Scientist: An arginine in a target loop stands out at this site, a positive charge with an acidic residue close on either side. The target is a bacterial 4-oxalocrotonate tautomerase-like domain-containing protein: MPHVIVKAWPGQTEDQKNRLAEAIARNVMEIFETRDASVSVAIEEVAPERWKEEVYVPDIAQADPGTVYKAPGYEM

The starting binder is an antibody Fv, numbered sequentially along each chain: VH: QVQLVQSGAEVKKPGSSVKVSCKASGGTFKDYVISWVRQAPGQGLEWMGGIIPIFGTANYAQKFQGRVTITADESTSTAYMELSSLRSEDTAVYYCARGHVDKAPDEKAVWGKGTTVTVSS VL: QSVLTQPPSVSAAPGQKVTISCSGSSSNIGRNYVSWYQQLPGTAPKLLIYDNSKRPSGIPDRFSGSKSGTSATLGITGLQTGDEADYYCGTDDSSSGAKAVFGGGTKLTVL

Predicted complex (target, then binder):
Amino acid sequence: MPHVIVKAWPGQTEDQKNRLAEAIARNVMEIFETRDASVSVAIEEVAPERWKEEVYVPDIAQADPGTVYKAPGYEM
Amino acid sequence: QVQLVQSGAEVKKPGSSVKVSCKASGGTFKDYVISWVRQAPGQGLEWMGGIIPIFGTANYAQKFQGRVTITADESTSTAYMELSSLRSEDTAVYYCARGHVDKAPDEKAVWGKGTTVTVSS
Amino acid sequence: QSVLTQPPSVSAAPGQKVTISCSGSSSNIGRNYVSWYQQLPGTAPKLLIYDNSKRPSGIPDRFSGSKSGTSATLGITGLQTGDEADYYCGTDDSSSGAKAVFGGGTKLTVL
């Protein structure tokens, strides 16, 4: 049962979030060969001043080995 | 190889109830979708409802809401469909089918052979 | 009333080709995988196509399936008299993980 969490800076419209959620759900369904109903997508906005502490450190810099399949081009 | 073994044919009077069983032979139900589909003589396939035993939840087609109850016994790998307040138009063959909860349907989707229920006075 | 729309019947001569359409909506065919079932007289439905276009082991390649938008198509080439059957499309409805919807069925006659 895939669940996807997108964390991003604020500034996206509701239409952009809806279109992204649909596109992600479609890709997960097709690549993982799951039912549409099995996939959920959440989009969480995190302010730039909280990004390092809430996202970069826990989810990227200190992620378990082998869990980051695509790394960012920046460092904090 | 999983087979779905359904209970035998039934003849019922209007106003009564019928309970059809569907047992998985050589497999399990708990992490699958178990659906019930009926077919009246000369008619198409009609989805009645389904259950996901590991979630403990059943869903019903609106047409049957209030008359159908679908349950599962994980210890015996058996699903049940009970239809109450029977009418002559409930005369049909009742099929159970097993599919994946999470994965897309594949070639291992399995149907039972059907249970004939005849409602007559 | 079936949720998915199929022609009630189609016919063609032995050796010919036929297609059977299945029309649905964005909540069913548009978002979900389509299956096709063959039902020979007096028997339970048999899976013919799954995952829009894939054939189970033992189904010959003269049976084909496709999906575009909210519609699906079953193709049968090299028709044989043994292909006379009812054909149903089916798919999930995205409003429920336990919900299946079917077409009304298409009777294929081989003349």

How does it sit on that arginine?

Colleague: Every structure and outcome here comes from computer prediction, not measurement. The target's Arg35 hydrogen-bonds to the backbone of CDR-H3 and forms a salt bridge with VL Asp92. Nearby, CDR-L1 meets the target's helical residues Glu22, Met29 and Asp36, while VH Phe55 rests against its Met1.

Scientist: The first variant pairs VH K103R with VH A104P, in CDR-H3. Lys103 hydrogen-bonds to the target's Phe32 backbone and, through its own backbone, to Arg35. Ala104 shares a backbone hydrogen bond with the target's Glu33. What happens?

Colleague: Predicted binding is about the same, so neither edit is kept. Arg103 retains only the Arg35 bond, and VH Val101 loses its bond to the target's Ser38. Proline, which has no backbone NH, gives up the Glu33 bond but packs against Thr34, perhaps offsetting the losses.

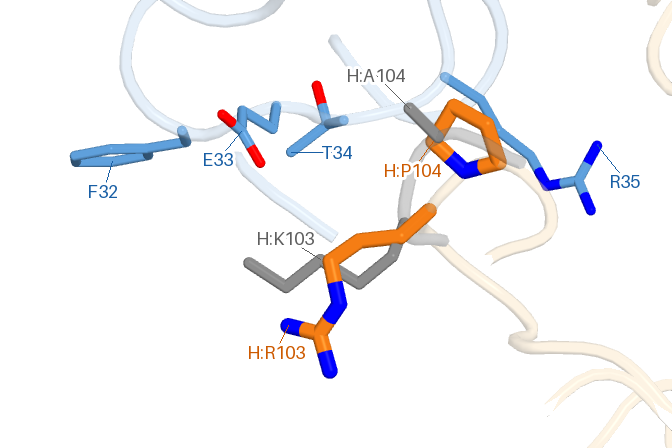
VH K103R and A104P beside target Phe32, Glu33, Thr34 and Arg35, with old side chains gray, new ones orange and target residues blue. Dashes in these pictures mark polar contacts in a single prediction; only those that persist from model to model count as bonds in the text.

Scientist: What about VL R31S? In CDR-L1, Arg31 forms salt bridges with the target's Glu22 and Asp36, though it also lies near the positive Arg26.

Colleague: That is a predicted loss, with no reliable pose. Serine is short and neutral, so it presumably cannot span those acids.

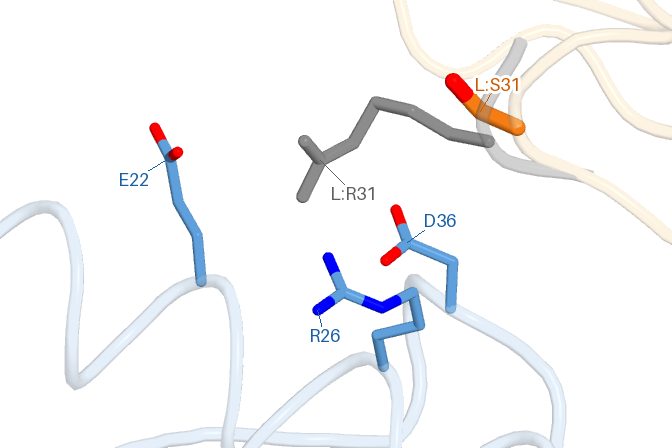
VL R31S with target Glu22, Arg26 and Asp36.

Scientist: Next door is VL N32V. Asn32 only grazes the target's Asp36.

Colleague: It is predicted to diminish binding, and the complex becomes uncertain. So faint a contact hardly explains that, though a branched, nonpolar valine might disturb the loop's shape.

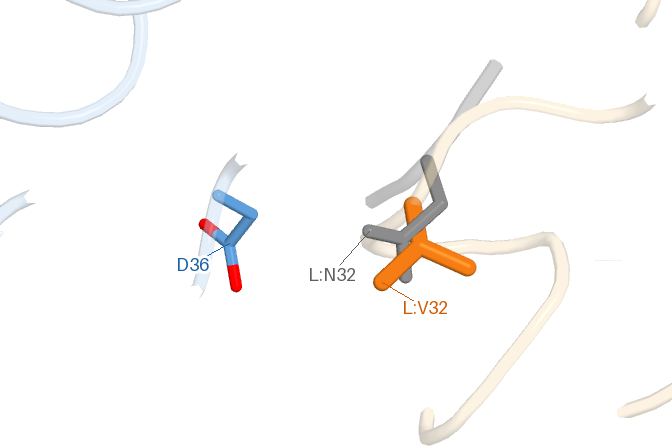
VL N32V with target Asp36.

Scientist: And VL R31E, reversing the charge that pairs with the target's Glu22 and Asp36?

Colleague: A predicted loss, again without a trustworthy pose. Glutamate could suit the target's Arg26, but repulsion from the acids probably outweighs that.

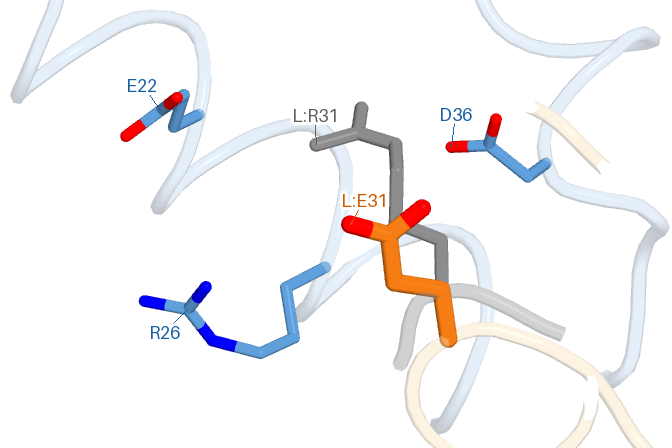
VL R31E with target Glu22, Arg26 and Asp36.

Scientist: In CDR-L3, take VL D92A with VL S94G. Asp92 makes the salt bridge to the target's Arg35, and Ser94 hydrogen-bonds to its Asp36.

Colleague: Together they are predicted to diminish binding, and no dependable placement emerges. Both polar groups are removed, which is the likely cost, but their shares cannot be separated.

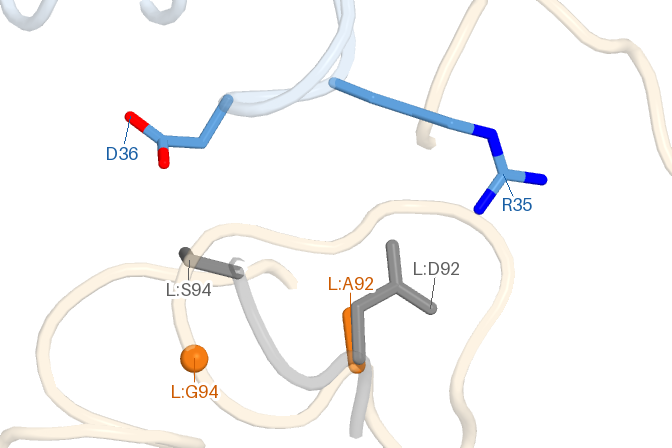
VL D92A and S94G with target Arg35 and Asp36.

Scientist: How about VH A104Y plus VH K108L? Ala104 has that backbone bond to the target's Glu33, while Lys108, further along CDR-H3, makes no consistent contact.

Colleague: The pair gives a predicted loss and an uncertain pose. Tyrosine may be too bulky there, or leucine may change how the loop folds.

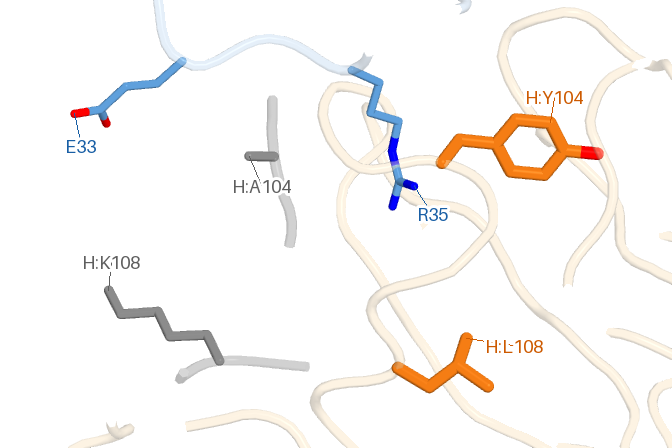
VH A104Y and K108L, laid onto the earlier design's pose, with target Glu33 and Arg35.

Scientist: VH G99R puts a long side chain at the base of CDR-H3, where glycine just brushes the target's Arg35. How does it fare?

Colleague: Predicted binding is essentially unchanged. Arg99 packs against Arg35, but this brings like charges together, and VH Asp102 loses its backbone bond to the target's Ser38. The effects may cancel.

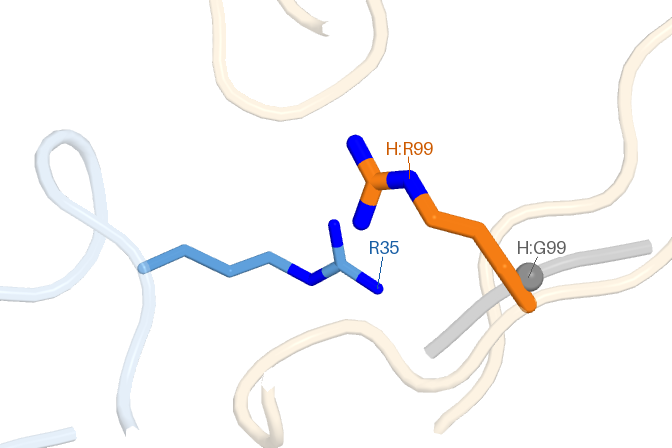
VH G99R with target Arg35.

Scientist: Suppose VL R31L puts a hydrophobic residue in place of the salt bridges to the target's Glu22 and Asp36.

Colleague: Leucine is predicted to diminish binding, leaving the pose unresolved. With serine and glutamate, it suggests that this position needs positive charge and reach.

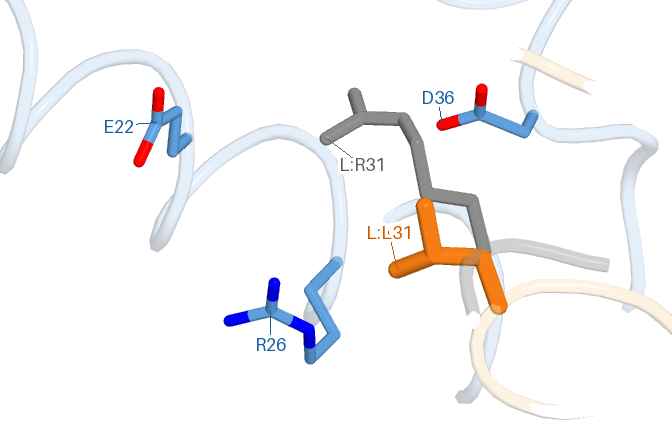
VL R31L with target Glu22, Arg26 and Asp36.

Scientist: Then VL R31Y with VL N32H? Rings replace both the salt-bridging arginine and the asparagine that skims the target's Asp36.

Colleague: The result is a predicted loss, with no convincing pose. Losing arginine could account for it, so histidine's effect is unknown.

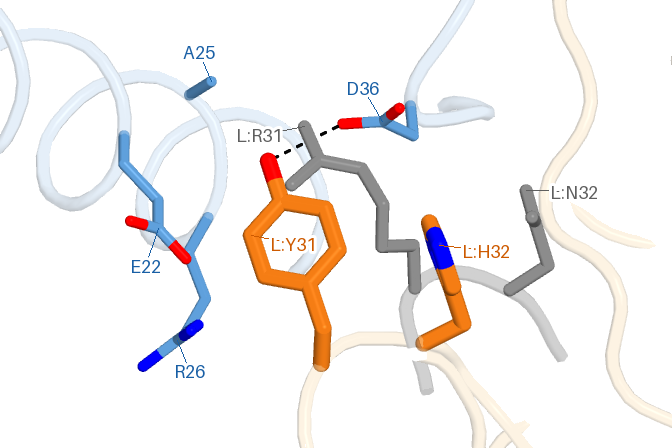
VL R31Y and N32H with target Glu22, Ala25, Arg26 and Asp36.

Scientist: VH H100D adds an acid to CDR-H3, where His100 bonds to the target's Arg35 through its backbone. What follows?

Colleague: No real change is predicted, so the starting design remains the current lead. Asp100 keeps the bond and forms no salt bridge, which may explain why the side chain matters little. Packing of VH Asp102 on the target's Met1, and of VL Tyr33 on its Met29, drops away without evident cost.

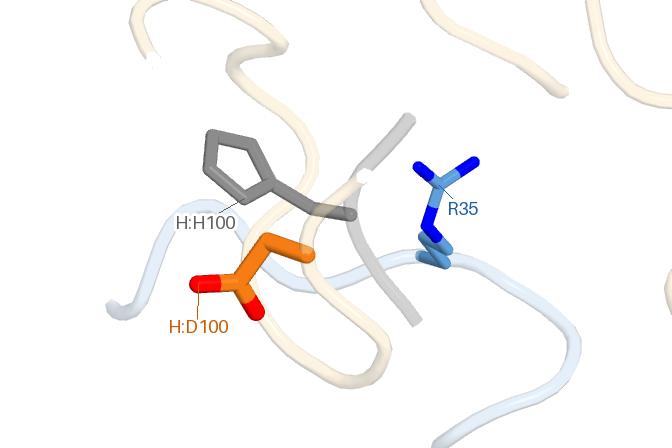
VH H100D with target Arg35.

Scientist: What does VL D51N do? Asp51, in CDR-L2, has no stable contact with the target.

Colleague: It brings a predicted gain and becomes the current lead. Asn51 only just reaches the target's Glu33, so new contacts explain little. Removing a negative charge near that glutamate plausibly eases repulsion.

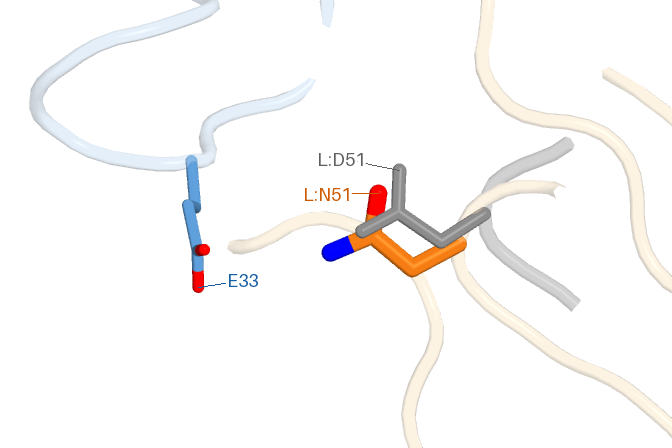
VL D51N with target Glu33.

Scientist: On that background comes VL Y33W. In CDR-L1, Tyr33 packs against the target's Met29 and hydrogen-bonds to its backbone.

Colleague: Tryptophan is predicted to boost binding and joins Asn51 in the current lead. It lies across the target's Met29, Glu30 and Glu33, and hydrogen-bonds to the Thr34 backbone instead. The larger ring probably helps by covering more surface while still offering a donor. Elsewhere, VH Lys103 regains its backbone bond to Arg35, and VL Arg31 is again close to the target's Arg26.

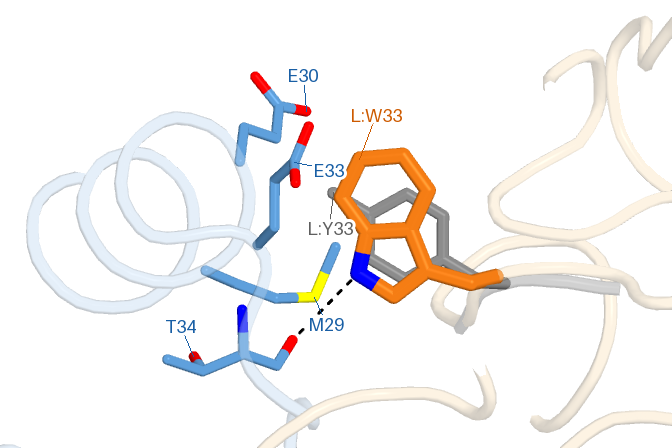
VL Y33W with target Met29, Glu30, Glu33 and Thr34.

Scientist: And VL S94R? Ser94 hydrogen-bonds to the target's Asp36, and arginine has the opposite charge to that acid.

Colleague: It is a predicted loss against the current lead. Arg94 settles on no target residue, so the hydrogen bond goes and no salt bridge replaces it. Arginine may simply be too long for a partner this close.

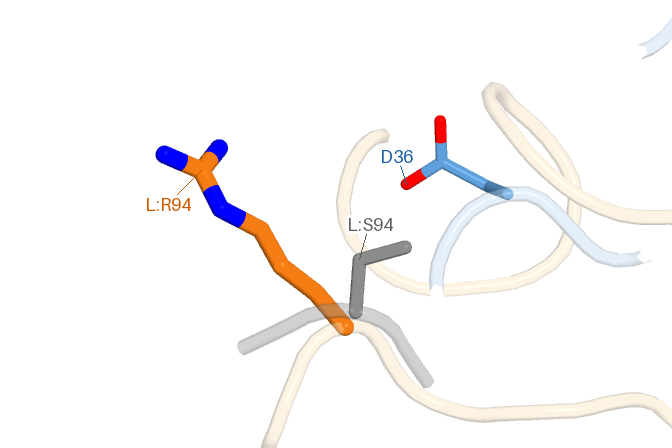
VL S94R with target Asp36.

Scientist: Now VH A104P with VL G97L. In the current lead, Ala104 only lightly touches the target's Glu33, Thr34 and Arg35, and Gly97 in CDR-L3 has no lasting contact.

Colleague: This is a large predicted gain, and both edits enter the current lead. Pro104 packs against Thr34, and Leu97 against the target's Met1, Arg35, Ala37 and Ser38. VL Arg31 adds packing on Asp36, VL Asn32 bonds to that residue's backbone, and VL Asp92 packs against Arg35. Leucine seems to fill vacant space, while proline may stiffen CDR-H3. Neither edit appears alone, so the credit belongs to the pair.

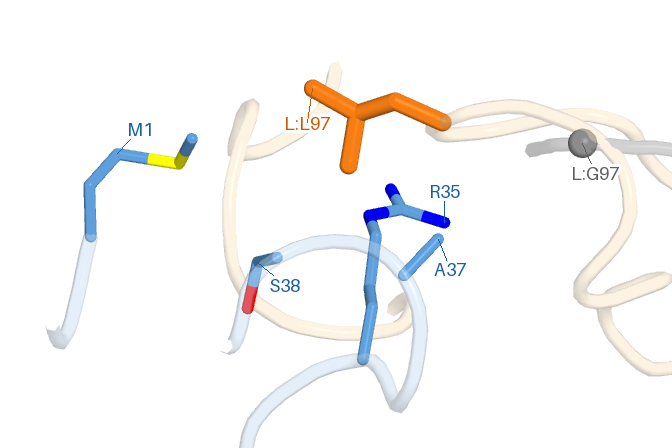
VL G97L, with the old binder laid onto the new pose, beside target Met1, Arg35, Ala37 and Ser38.

Scientist: What of VH K103E with VL K54R? Lys103 bonds to the target's Arg35 through its backbone, and Lys54 in CDR-L2 now has a salt bridge with the target's Glu33.

Colleague: That variant is predicted to diminish binding and is set aside. Both contacts survive, but VH Asp102 loses its backbone bond to the target's Ser38. An added acid near Glu33 might be unfavorable, though the contacts do not settle which edit is responsible.

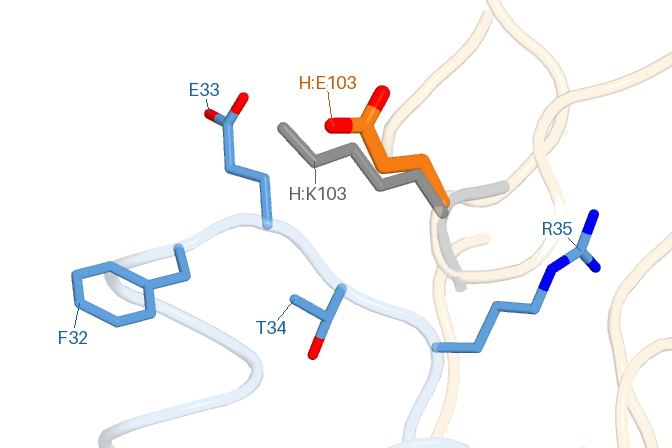
VH K103E with target Phe32, Glu33, Thr34 and Arg35.

Scientist: Which design comes out best overall?

Colleague: The one carrying VH A104P with VL Y33W, D51N and G97L. It has a confidently modelled interface and a large predicted gain over the start: VH: QVQLVQSGAEVKKPGSSVKVSCKASGGTFKDYVISWVRQAPGQGLEWMGGIIPIFGTANYAQKFQGRVTITADESTSTAYMELSSLRSEDTAVYYCARGHVDKPPDEKAVWGKGTTVTVSS VL: QSVLTQPPSVSAAPGQKVTISCSGSSSNIGRNWVSWYQQLPGTAPKLLIYNNSKRPSGIPDRFSGSKSGTSATLGITGLQTGDEADYYCGTDDSSSLAKAVFGGGTKLTVL

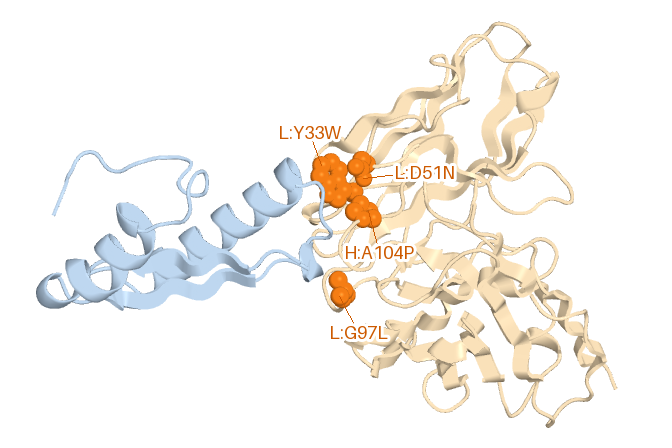
The whole final complex, with the target pale blue, the binder pale orange and side chains that differ from the start as orange spheres.

Scientist: So what does this target want from a binder?

Colleague: The predictions favor surrounding the target's Arg35 with the backbone of VH residues 100 to 103 and an acid at VL 92. They favor arginine at VL 31 for the target's Glu22 and Asp36, with modest polar side chains, VL Asn32 and Ser94, beside Asp36. Near the target's Glu33, they prefer neutral asparagine at VL 51, and the best design keeps a salt bridge from VL Lys54. Packing is best served by tryptophan at VL 33 against the Met29 helix, and by VL Leu97 near Met1 together with VH Pro104 on Thr34.

They argue against neutral or acidic replacements for VL Arg31, valine at VL 32, arginine at VL 94, and stripping the polar groups from VL 92 and 94 together. Extra negative charge near Glu33 also looks best avoided.